The starting design is a 116-residue nanobody modelled against a PIN domain-containing protein from Leptospira.

Target sequence: MTKIEKIAIIDTGVLRNFYILNILNRLHLFYHKVLLPMSVEKEFLRAKNETESRFEFLVKFFNENSKWFERCNRYTEEEFQIYLSDLNPKEKKLGMGEAEVYCQFSHTQGIAELLIDDFGAYEFGKSLSASVKRTLFFLAELDLENTLDYFESCKILKNSGTRISHEVILKAFYSSHDARGIPIPRDRIPLWCQSE

Starting binder: EVQLVESGGGQVETGGSLRLSCQASGSISTIIAIAWFRQRPGKEREFVATIFWADGWTTYGSSVKGRFTISRDNAKSTVYLQMNSLKPEDTAVYYCYALSQGGHSWGQGTQVTVSS

In silico complex, binder last:
Amino acid sequence: MTKIEKIAIIDTGVLRNFYILNILNRLHLFYHKVLLPMSVEKEFLRAKNETESRFEFLVKFFNENSKWFERCNRYTEEEFQIYLSDLNPKEKKLGMGEAEVYCQFSHTQGIAELLIDDFGAYEFGKSLSASVKRTLFFLAELDLENTLDYFESCKILKNSGTRISHEVILKAFYSSHDARGIPIPRDRIPLWCQSE
Amino acid sequence: EVQLVESGGGQVETGGSLRLSCQASGSISTIIAIAWFRQRPGKEREFVATIFWADGWTTYGSSVKGRFTISRDNAKSTVYLQMNSLKPEDTAVYYCYALSQGGHSWGQGTQVTVSS
């Protein structure tokens, strides 16, 4: 049976979180190819007080990872506006980066997995039967492989301003163990993540 | 595709000023941002300054803030880097960089040498 080449399209939220954790290169463990939409790159770079470090990071990252981490297909701003008109992102409550993720999804004939953290955009993808993954999915998988600490990583993201509830953190942790049929190590759940 | 040509490099004494130009051509309507990077001897390329094309929003690298100013002239499709209060540490090859839809472009670089 021939394995299908795994392709992802990354949204700003996931890109930011992986940048903060310094684990963006680990997406290659999950995907043969990751596509970066231009609107997502613009949003990521346009970050007050962070633009210098993010520019330097991406320039270096593309130089080192160009065989699997790629910018999306070229088009003009006019061509993108045509896609936006057909998608109507305001009606669907999508930001510009998310709108381009979905436009690029159609270019992969629905094969690409979408990496999206924003709740509304994540739910829209599920309504299209798209395969969608959030940052916490990858953190849980890497924790199970003993290559990072799930709860420490989540704490770093929360301290950086990422808005994730304790319920969502715990649900993703439980789901990763359930998916593998292994017991939940409840002694690993820190006090800061235990809520009523 | 976007092509970039730098000019204005040269030698200048410590405390002096120099203005670099970066002229863009080709698919100019696709430009999102123009940036200056520099490569000092034995170092990796480092960020100097950027200007976002649509609204003119700018920011600077910590080592040049307050001394360098990036600006643009839309009519000439040209971005400028005004470098004041130059120091020997500013000696580098200065590169113009364009972030555009579908890709990125580098100029060939222009040498700036700041003598004591």

Residues are numbered sequentially along each chain, not by an antibody scheme. All structures here are computed, so every effect on binding is a prediction rather than a measurement.

The nanobody uses both loops and framework to lie against a largely helical surface. Binder A35, F37, F47, T50 and Y97 gather around target F55, while binder F37, Y97 and W106 meet target V59. CDR2 reaches target K42, L45, R46 and T51, and CDR3 reaches target M38, E41, R71 and E77.

Binder A35, in CDR1, rests against target F55. What is the binding outcome of A35->M?

Prediction: A large reduction, with no reliable placement of the mutant on the target. Methionine probably needs more room than the crowded surroundings of F55 allow.

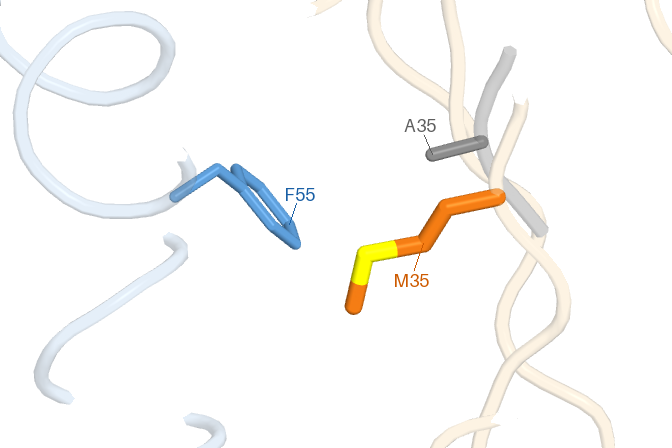
A35->M beside target F55, with the old side chain gray, the new one orange and target residues blue, as in all close-ups. Here and below, any dashes link polar atoms that lie close in one sampled model; a bond that most other predictions lack is treated as absent in the text.

Binder H104, in CDR3, lies against target R71 and hydrogen-bonds to it. How does H104->Y compare with the best design so far, still the starting one?

Prediction: It probably underperforms. Tyrosine only grazes target F62 and R71, and the hydrogen bond is gone. The longer side chain may carry its polar group past the useful position.

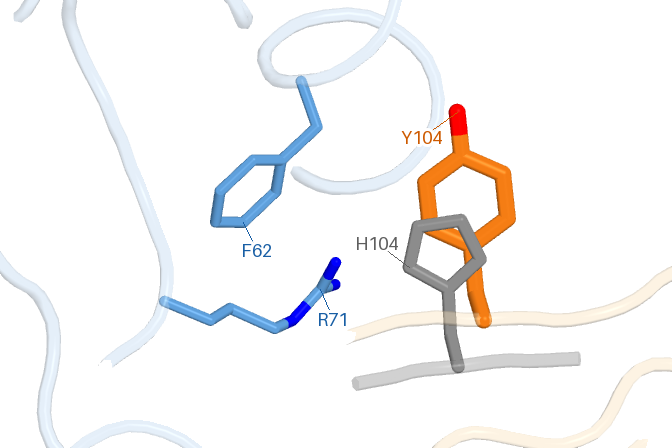
H104->Y with target F62 and R71.

Assume binder H104, with the same bond to target R71, undergoes H104->N instead. Is binding predicted to drop?

Prediction: No, it is predicted to rise, and the mutation is carried forward. Asparagine keeps both the contact and the hydrogen bond with R71. Its compact amide may suit arginine better than either ring, though the unchanged contacts do not explain the gain.

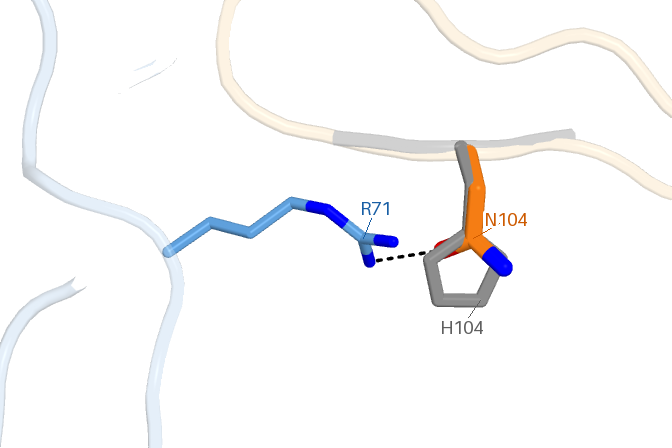
H104->N with target R71.

Binder W57, in CDR2, leans on target R46. What does W57->R do to binding?

Prediction: A steep reduction, leaving the binding position uncertain. An indole ring offers arginine a broad, electron-rich face, whereas a second arginine would likely bring repulsion.

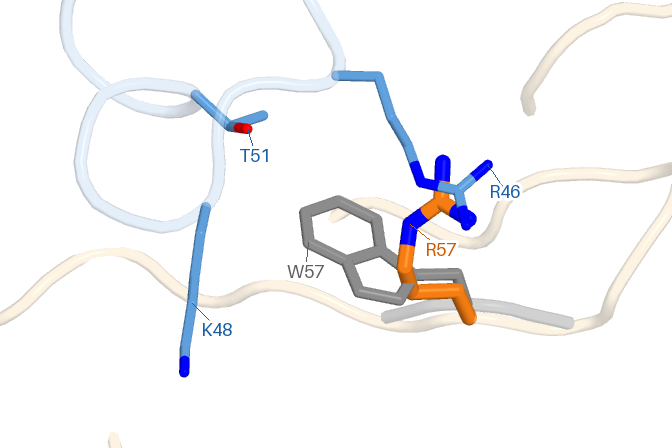
W57->R laid onto the earlier design's pose, with target R46, K48 and T51.

Binder T50, in CDR2, touches target F55. How does T50->L measure up to the best design so far?

Prediction: It probably falls far short, and no convincing complex emerges. Leucine ordinarily suits an aromatic neighbour, but here its extra bulk may not fit.

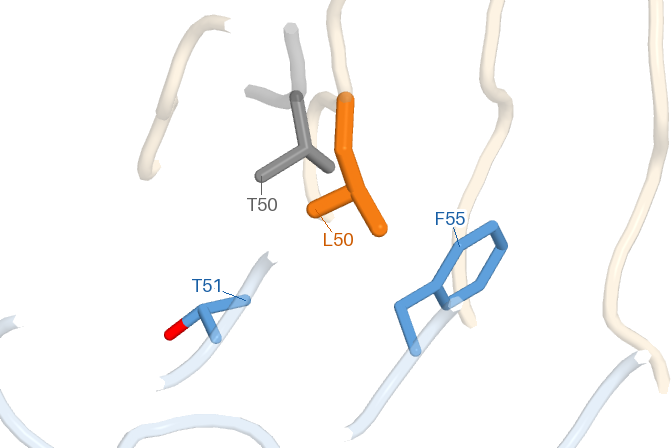
T50->L with target T51 and F55.

Binder F52, in CDR2, contacts target L45, R46 and F55 in the best design so far. If F52->P is introduced, is binding predicted to drop?

Prediction: Yes, sharply, and the model cannot place the mutant with confidence. Proline removes the ring that spans these residues and may also distort the loop.

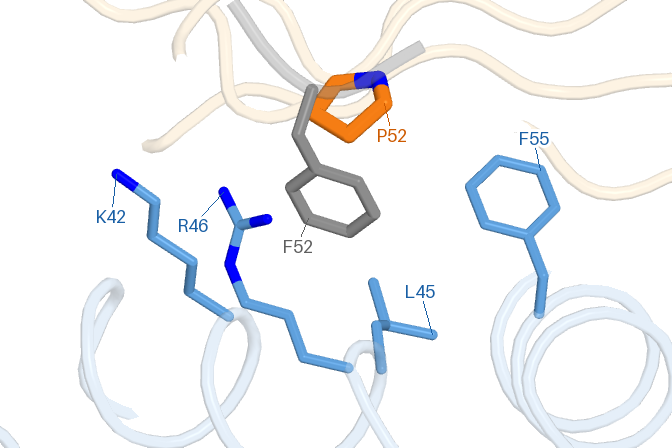
F52->P with target K42, L45, R46 and F55.

What is the binding outcome of F52->A, which replaces that same binder ring against target L45, R46 and F55?

Prediction: A large reduction, again without a dependable pose. Alanine lacks proline's backbone constraint, so the missing aromatic surface is the likelier cause in both mutants.

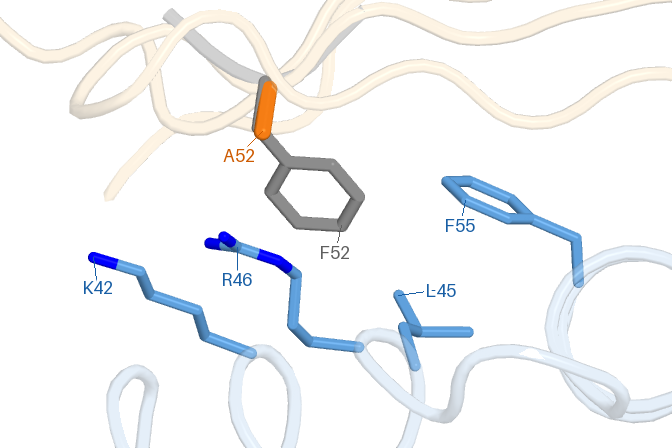
F52->A laid onto the earlier design's pose, with target K42, L45, R46 and F55.

Binder Y97, in CDR3, lies against target F55 and V59 and hydrogen-bonds to target R71. How does Y97->K compare with the best design so far?

Prediction: It probably does far worse, with no well-defined docking. Lysine gives up the ring and would bring positive charge near both a hydrophobic patch and an arginine.

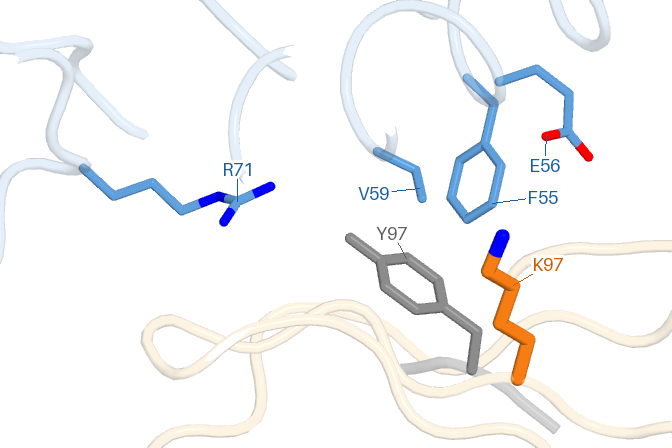
Y97->K with target F55, E56, V59 and R71.

Binder I32, in CDR1, nestles against target M38 and K42. Assume I32->R is made. Is binding predicted to drop?

Prediction: Yes, steeply. Arginine keeps M38 and forms a salt bridge with target E77, and binder L99 gains contact with target R71, but the K42 contact is lost. An exposed salt bridge may be poor compensation for isoleucine's close fit, especially with lysine's positive charge nearby.

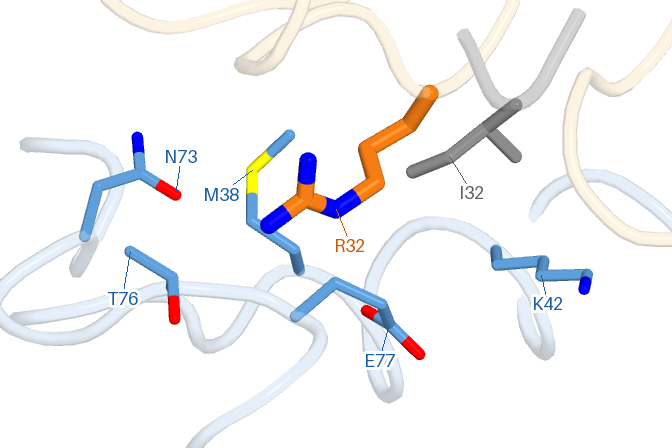
I32->R with target M38, K42, N73, T76 and E77.

Binder D55, in CDR2, forms a salt bridge with target R46. What is the binding outcome of D55->L?

Prediction: A severe reduction, and the complex becomes uncertain. Leucine cannot pair with arginine's charge, which suggests that this salt bridge helps anchor the loop.

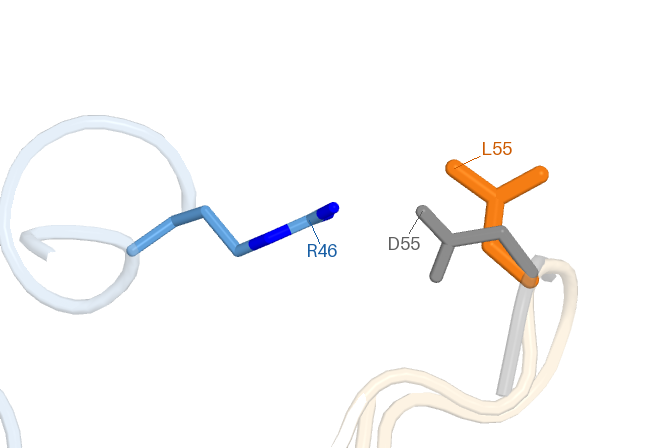
D55->L laid onto the earlier design's pose, with target R46.

Binder Y97 links target F55 and V59 with a hydrogen bond to target R71. How does Y97->H fare against the best design so far?

Prediction: It probably underperforms by a wide margin, yielding no trustworthy pose. Histidine is aromatic but shorter and more polar. Like lysine, it seems unable to reproduce tyrosine's combination of hydrophobic surface and reach.

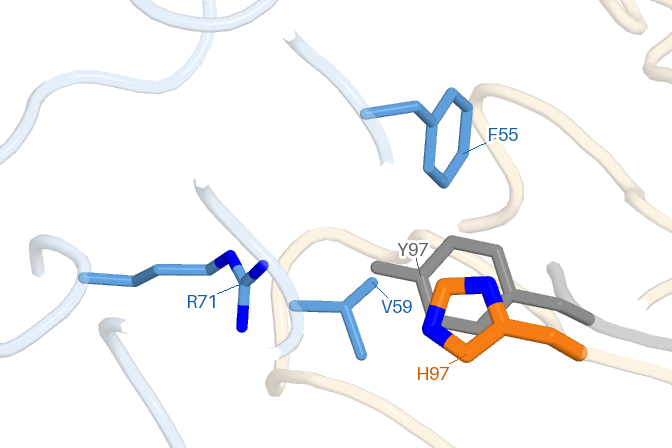
Y97->H with target F55, V59 and R71.

Assume binder T50, which adjoins target F55, undergoes T50->Y. Is binding predicted to drop?

Prediction: Yes, greatly, with no clear position for the mutant. Aliphatic and aromatic enlargements both fare badly here, which points to limited space.

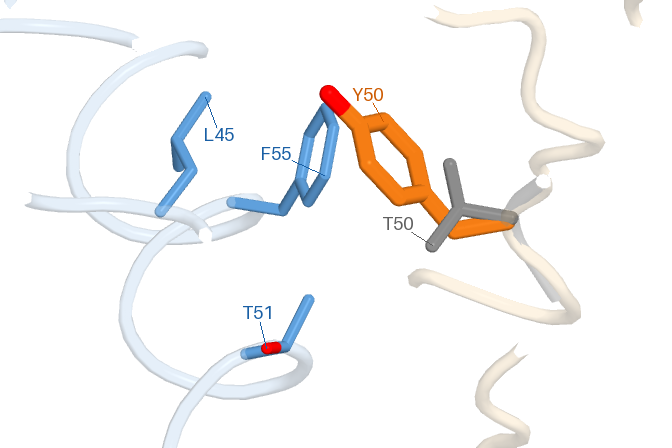
T50->Y laid onto the earlier design's pose, with target L45, T51 and F55.

Binder T59, in CDR2, sits against target T51. What is the binding outcome of T59->A?

Prediction: An improvement, and this mutation joins H104->N in the best design so far. Alanine still touches T51, while binder F52 loses contact with target L45. A smaller side chain may let the surfaces settle together, but the contacts offer no clear explanation.

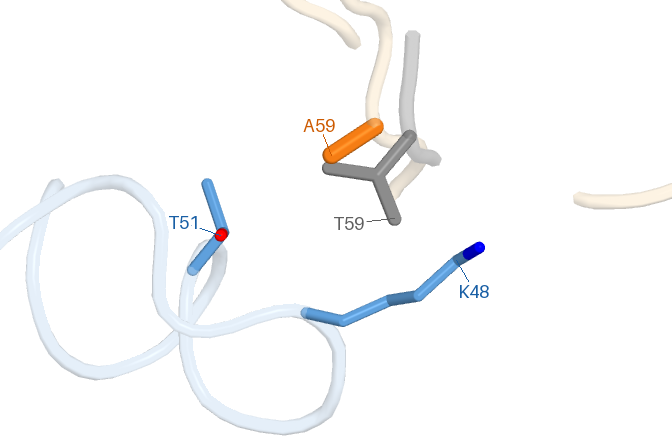
T59->A with target K48 and T51.

Binder L99, in CDR3, now lies against target E41 and R71. How does L99->R compare with the best design so far?

Prediction: It probably performs far worse. Arginine keeps both contacts and makes a salt bridge with E41, but its charge lands close to R71, and binder A35 loses touch with target F55. Repulsion and disturbed packing plausibly outweigh the new ion pair.

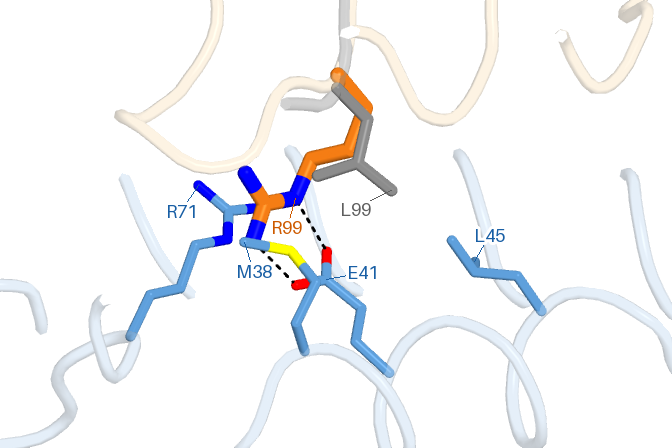
L99->R with target M38, E41, L45 and R71.

Binder W57 now touches target T51 as well as R46. Assume W57->R is made in this background. Is binding predicted to drop?

Prediction: Yes, heavily, and once more no credible pose results. T59->A does not rescue the mutation, which likely still trades a broad contact for like charges in close quarters.

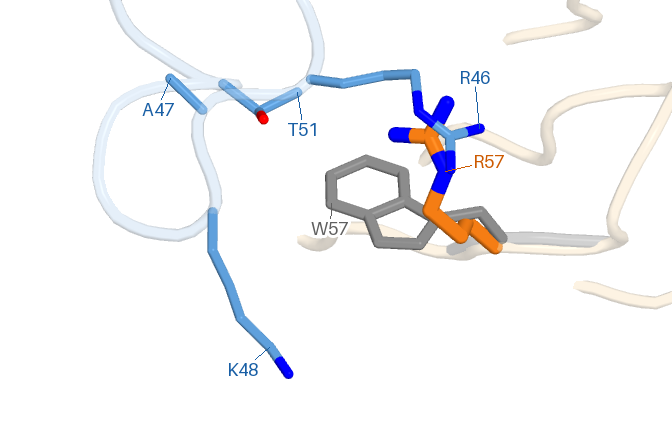
W57->R laid onto the earlier design's pose, with target R46, A47, K48 and T51.

The best design overall carries T59->A/H104->N and is predicted to bind far better than the start, with a confidently modelled interface.

Final binder: EVQLVESGGGQVETGGSLRLSCQASGSISTIIAIAWFRQRPGKEREFVATIFWADGWTAYGSSVKGRFTISRDNAKSTVYLQMNSLKPEDTAVYYCYALSQGGNSWGQGTQVTVSS

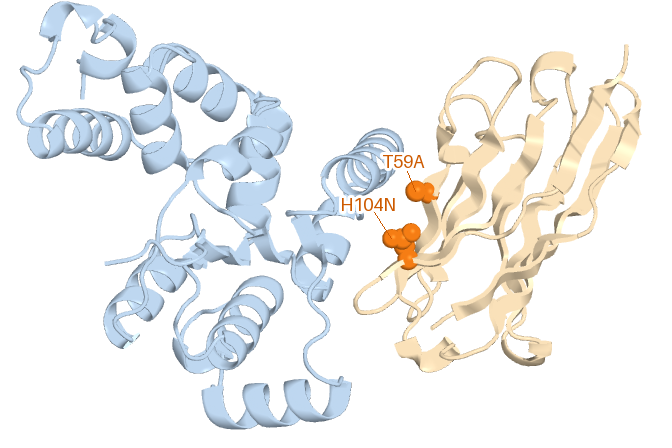
The final complex, with the target pale blue, the binder pale orange and side chains that differ from the start as orange spheres.

In this model, binder N104 no longer contacts target R71 and binder Y97 no longer hydrogen-bonds to it, so those bonds should be read cautiously. Binder framework residues F47 and S62 retain hydrogen bonds to target E56 and E52, respectively, though neither was mutated.

The predictions favor a binder that fits closely around target F55 and V59, with small side chains at binder 35 and 50, a large aromatic at 52 and tyrosine at 97. At target R46, they favor an acid at binder 55 and tryptophan at 57. Uncharged aliphatic side chains suit binder 32, against target M38 and K42, and binder 99, against target E41 and R71. Modest trimming is favored at binder 59 and 104, to alanine and asparagine. They argue against crowding F55, removing the aromatic contacts, or adding positive charge near target K42, R46 or R71, even where it makes a new salt bridge.